The target is a DUF3037 domain-containing protein from Marinoscillum sp.

Target sequence: MQGYHLFEYATIRLIPRVERGELVNIGSILYCSGERFLECIFHWDDQRILTLFPDVDLALVKGYARSFELICEGSKSGGGIAGLTIAERFRWLTATRSTIIQGSPVHTGYTRDARTTLQKLHADLVKTNQ

Starting nanobody, numbered sequentially along the chain: EVQLVESGGGLVQAGGSLRLSCVASGITIRGQLMAWYRQPPGNERDWVATIFGDQTLYADSVKGRFTVSRDNAKNTLYLQMNSLEPEDTATYYCWDYLRQIWGQGTLVTVSS

No experimental measurements are used here; all structures and effects on binding are computational predictions.

The first step pairs G31L in CDR1 with G53D in CDR2, and the prediction is that together they strengthen binding. Both glycines only graze the target. L31 now lies against target L60, Y64 and I100, while D53 hydrogen bonds to target Y64 and rests against T96 and S98. Binder Y97 loses a hydrogen bond to the backbone of target G79. Filling underused space plausibly explains the gain, though neither mutation can take the credit alone. This variant becomes the baseline, the design on which further mutations are made.

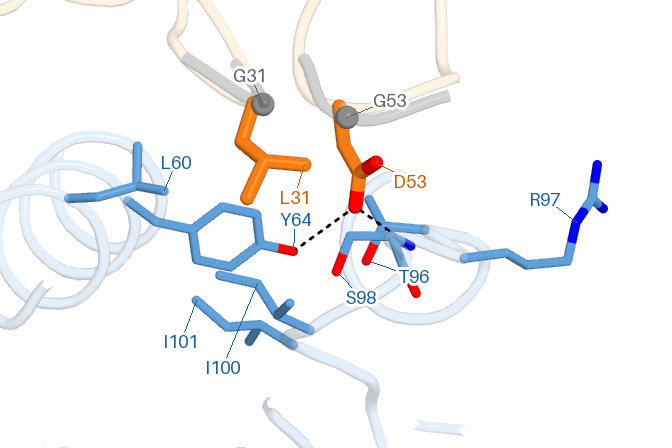
G31L and G53D near target L60, Y64, T96, S98 and I100, with old side chains in gray, new ones in orange and target residues in blue. Only one of the repeated predictions is pictured each time, with dashes for its possible hydrogen bonds; the text follows the consensus of the predictions, so the two can differ.

Next come F52M and T56F, both in CDR2, and their predicted effect is to weaken binding greatly. Binder F52 sits among target Y64, S67, F68, I71, W92 and L93, a largely hydrophobic patch well suited to an aromatic ring. M52 no longer reaches W92 or L93, and F56, like the threonine it replaces, only brushes target W92. The binder also shifts on the target. Either mutation could be responsible, and both are discarded.

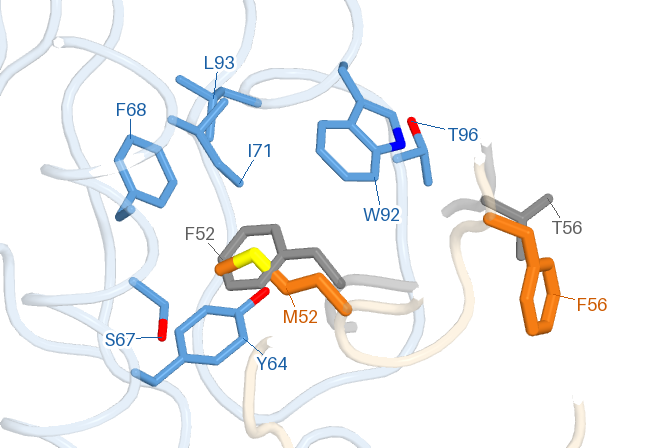
F52M and T56F near target Y64, F68, I71, W92 and L93.

Introduced into CDR3, Y97E gives an improved predicted affinity. The tyrosine rests on target S77 and I81, whereas the glutamate hydrogen bonds to the backbone of target G78. In CDR2, binder D54 gains contact with target T96, and the backbone of binder T56 bonds to target W92. A slimmer, flexible side chain may fit beside this glycine-rich target loop more easily than a ring. Y97E joins the baseline.

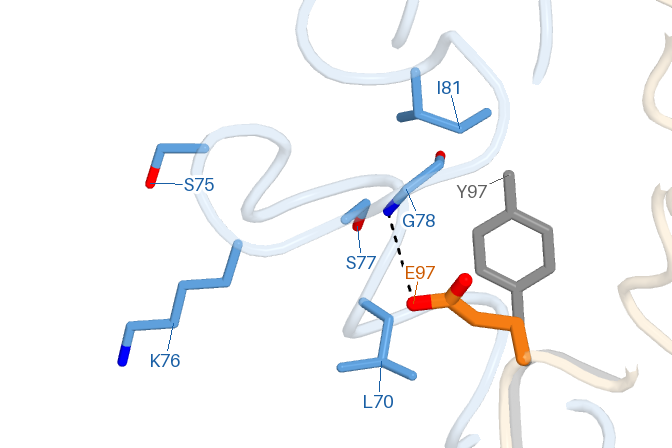
Y97E beside target S77, G78 and I81.

For the D53H variant, modelled binding improves. The aspartate hydrogen bonds to target Y64 and the backbone of S98. The histidine still lies against both residues, but also reaches target I101 and bonds to the backbone of T99 and I101. Its ring offers both a flat packing surface and polar nitrogens, which seems to suit this mixed site. Elsewhere, binder Q32 bonds to the backbone of target L60, binder D54 bonds to target T96, and binder E97 trades its bond with target G78 for one with S67. H53 is carried forward.

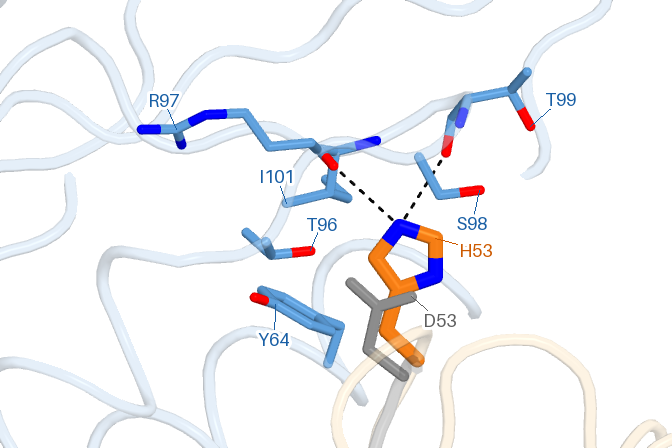
D53H among target Y64, S98, T99 and I101.

One would expect a variant combining L31N and E97D to bind far more weakly than the baseline. The binder no longer has a reliable modelled position, so its new contacts cannot be read. Asparagine puts a polar amide where leucine covers target L60, Y64 and I100. Aspartate keeps the charge of binder E97 but may be too short to bond to target S67 and S77. This step cannot separate the two effects, and neither mutation is kept.

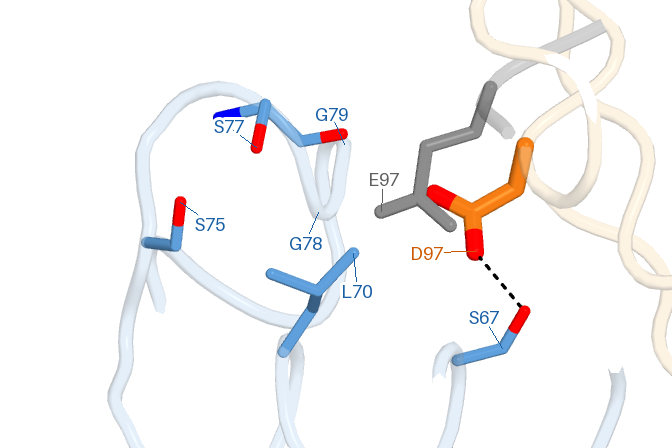
E97D near target S67 and S77.

The prediction for L57K, in CDR2, is that it weakens binding greatly. Binder L57 lies against target L84 and W92, but lysine retains only L84. Binder L31 also loses contact with target Y64, and binder H53 loosens its hold on target S98 and T99. A charged, flexible side chain is probably a poor cover for this hydrophobic surface. The baseline keeps L57.

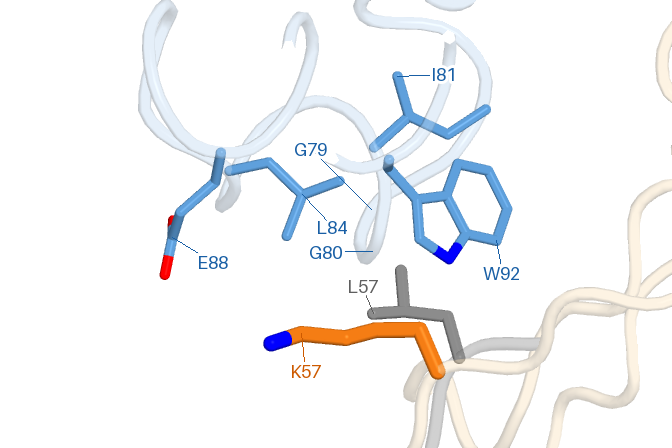
L57K near target L84 and W92.

The modelled effect of T28K in CDR1, together with F52Y, is to weaken binding. Whereas T28 only skims target L60, K28 leans on it and forms a salt bridge with target D57. Y52 keeps the packing of the phenylalanine and adds hydrogen bonds to the backbone of target Y64 and F68. However, binder H53 loses its bonds to target T99 and I101, and framework Y37 loses its bond to target G79. New polar contacts may not repay a disturbance elsewhere, although which mutation causes it is unclear. Both are dropped.

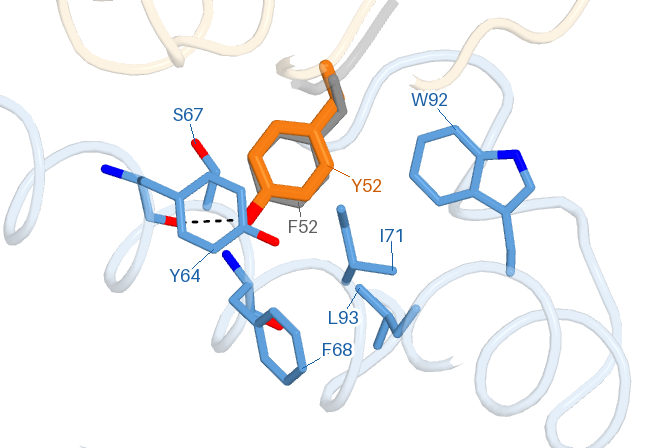
F52Y among target Y64, S67, F68, I71 and W92.

Placed in CDR3, L98K leaves the predicted affinity about the same. Binder L98 rests on target G63 and R66, while lysine makes only glancing contact with G63. The contacts do not explain why this loss costs so little. With no gain, the baseline stays as it is.

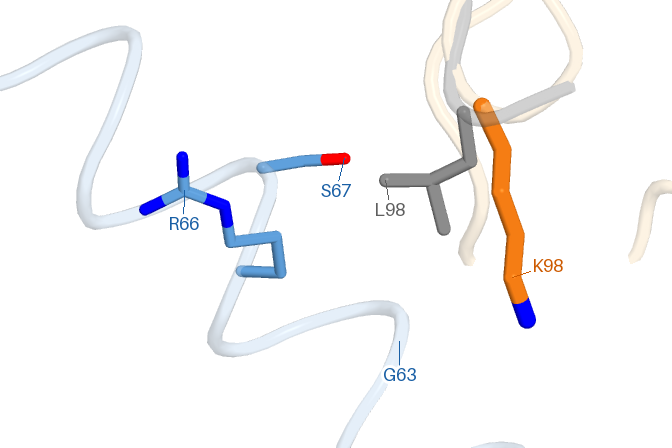
L98K beside target G63 and R66.

For the T56V variant, predicted binding deteriorates sharply. Binder T56 bonds through its backbone to target W92, and V56 makes no lasting contact. Binder Q32 and H53 also lose their bonds to the target backbone. Valine has nearly the shape of threonine, with a methyl in place of the hydroxyl, so that hydroxyl may help hold CDR2 in its binding conformation. T56 is retained.

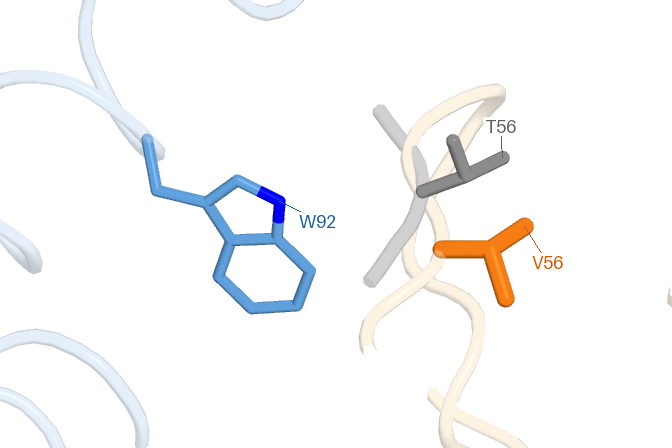
T56V next to target W92.

With the CDR3 mutations E97Q and Q100S, the binder is expected to bind more weakly than the baseline. Q97 gives up the glutamate's hydrogen bonds to target S67 and S77 and sits only loosely near L70, S77 and G78. Binder position 100 makes no persistent contact before or after. The lost bonds are a plausible cause, but an indirect effect of Q100S cannot be excluded. The pair is set aside.

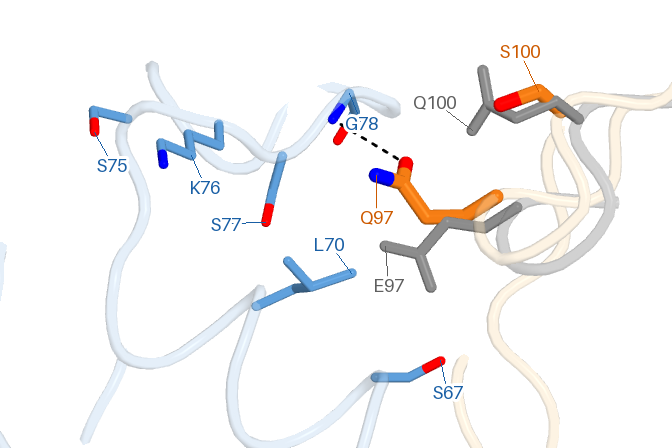
E97Q and Q100S, with target S67, L70, S77 and G78.

The prediction is that L98V weakens binding. The shorter, branched valine keeps contact with target R66 but exchanges G63 for S67. Binder Q32 and L33 gain bonds to the target, while binder H53 loses its bond to target T99 and binder D54 lets go of target T96. A shorter side chain here may let the binder settle differently, at the expense of CDR2. L98 stays.

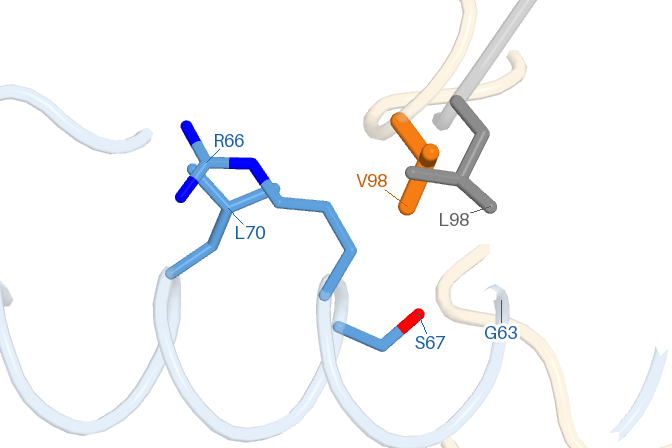
L98V near target G63, R66 and S67.

What T56I does to modelled binding is weaken it greatly. Isoleucine loses the backbone bond to target W92 and merely grazes that residue. As with valine, binder Q32 loses its bond to target L60, and binder H53 its bonds to target T99 and I101. The repeated pattern supports the inference that position 56 needs the polarity of threonine more than added hydrophobic bulk. The mutation is not adopted.

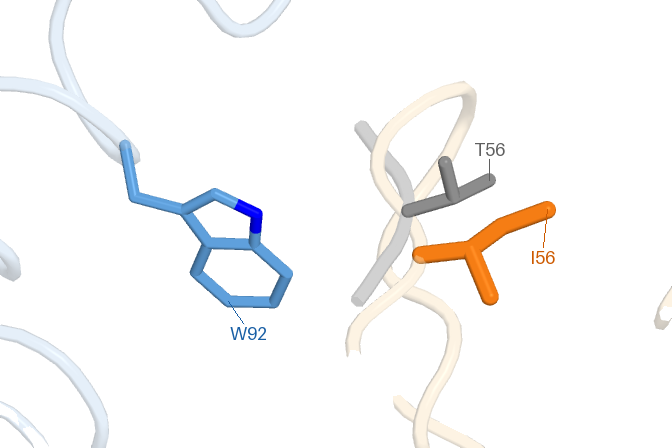
T56I next to target W92.

Introduced into the binder, E97L gives a predicted affinity that is roughly conserved. Leucine replaces the hydrogen bonds to target S67 and S77 with packing against those serines and L70. Negative charge therefore appears dispensable if the side chain fits snugly, which the glutamine tried earlier does not. The baseline keeps E97.

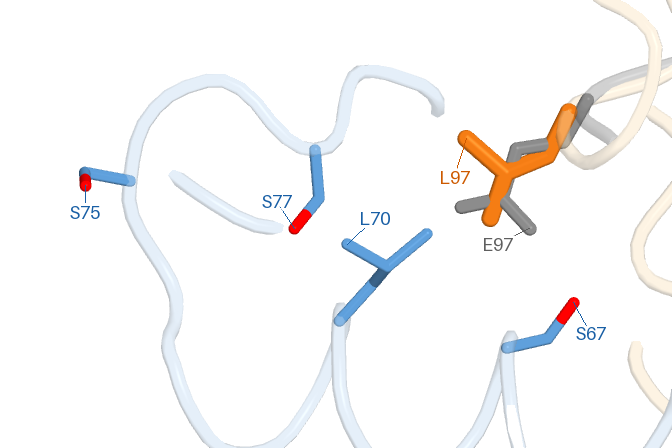
E97L among target S67, L70 and S77.

For the variant carrying T28P and Q32Y in CDR1, computed binding deteriorates sharply. P28 loses the threonine's faint contact with target L60. Y32 keeps the glutamine's packing on target L60 and G63 and adds Y64, but lacks its bond to the L60 backbone. Binder H53 and D54 also lose bonds along target T96 to T99. Proline may constrain the loop, or tyrosine may be too bulky; the pair does not tell us which. Neither is carried forward.

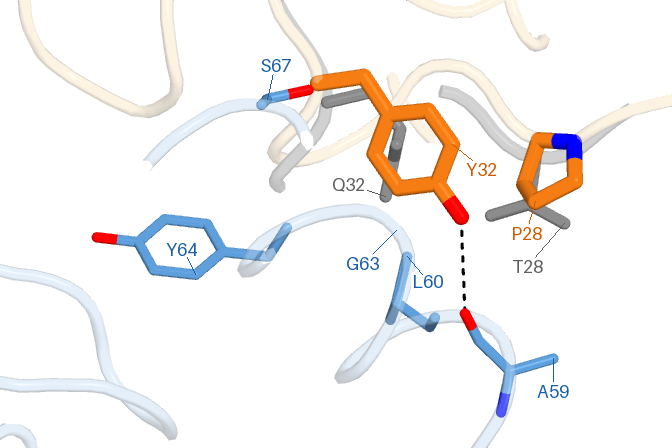
T28P and Q32Y near target L60, G63 and Y64.

One would expect the L98G variant to bind far more weakly than the baseline. Without a side chain, the position no longer covers target G63 and only skims R66 and L70. Binder L33 and E97 gain hydrogen bonds, but binder H53 and D54 lose theirs to target T99, I101 and T96. Since lysine is tolerated, valine costs something and glycine costs more, length may matter more than hydrophobicity at position 98. The leucine remains.

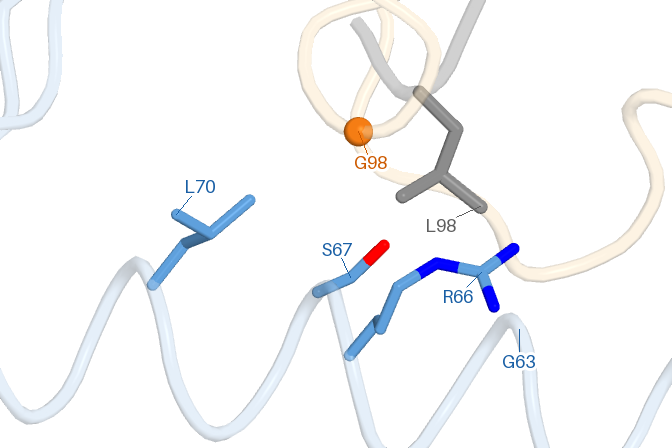
L98G near target G63, R66 and L70.

The prediction for Q32T is that it weakens binding greatly. Glutamine lies along target L60 and G63 and bonds to the L60 backbone, while threonine makes no sustained contact. Binder H53 also loses its bond to target I101, and binder D54 parts from target T96. Threonine is polar but probably too short to reach the target helix. The baseline retains Q32.

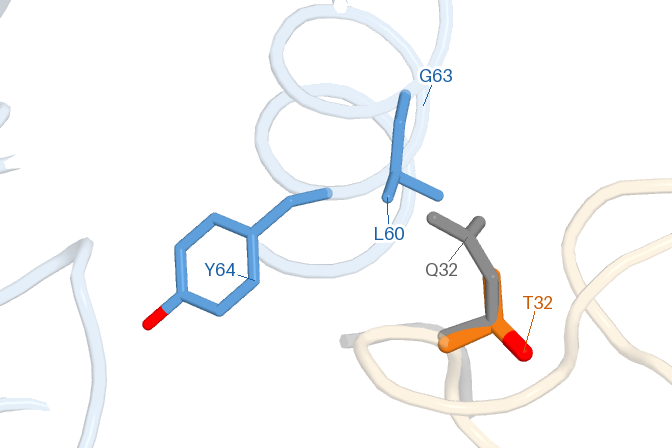
Q32T beside target L60, G63 and Y64.

The predicted effect of L31K is to weaken binding greatly. As with the pair containing L31N, the binder cannot be placed reliably on the target, and here a single mutation is responsible. The likely reason is that lysine brings a charge to the hydrophobic patch formed by target L60, Y64 and I100. L31 is kept.

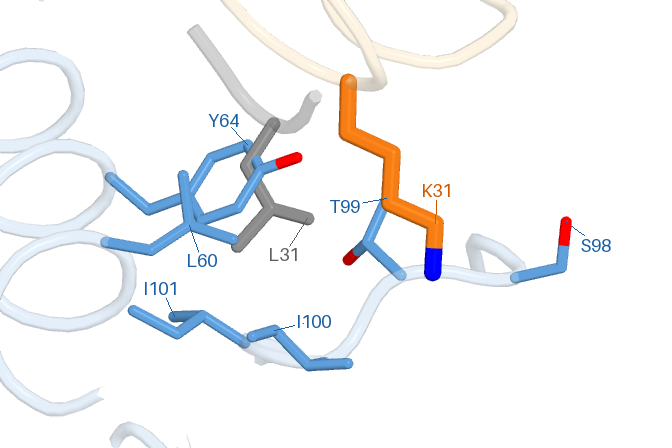
L31K near target L60, Y64 and I100.

The best design overall is the baseline reached with D53H, which differs from the start by G31L, G53H and Y97E. It is predicted to bind far better than the starting nanobody, and its interface is modelled with confidence.

Final sequence: EVQLVESGGGLVQAGGSLRLSCVASGITIRLQLMAWYRQPPGNERDWVATIFHDQTLYADSVKGRFTVSRDNAKNTLYLQMNSLEPEDTATYYCWDELRQIWGQGTLVTVSS

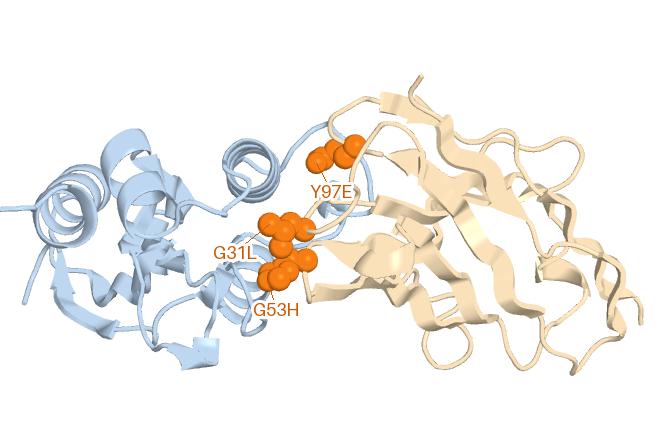
The whole final complex, with the target in pale blue, the binder in pale orange and the side chains of G31L, G53H and Y97E as orange spheres.

Against this target, the predictions favor hydrophobic cover from binder L31 on target L60, Y64 and I100, and from binder L57 on target L84 and W92. Binder F52 fills the patch between target Y64, F68, I71 and W92, though its replacements appear only in paired mutations. Around this core, the predictions favor polar groups that reach the target backbone: binder Q32 at target L60, and binder H53 at target T99 and I101. Binder D54, Q55 and T56 continue the hydrogen bonding along target W92 to S98, while framework Y37, W47 and T50 hold target G79. In CDR3, position 97 accepts glutamate or leucine, and position 98 a long side chain such as leucine or lysine.

The predictions argue against lysine at binder positions 31 and 57, hydrophobic replacements for T56, and shortened side chains at 32 and 98. They also caution against any new contact that comes at the price of the H53 bonds to the target backbone, whose loss recurs among the variants predicted to bind more weakly.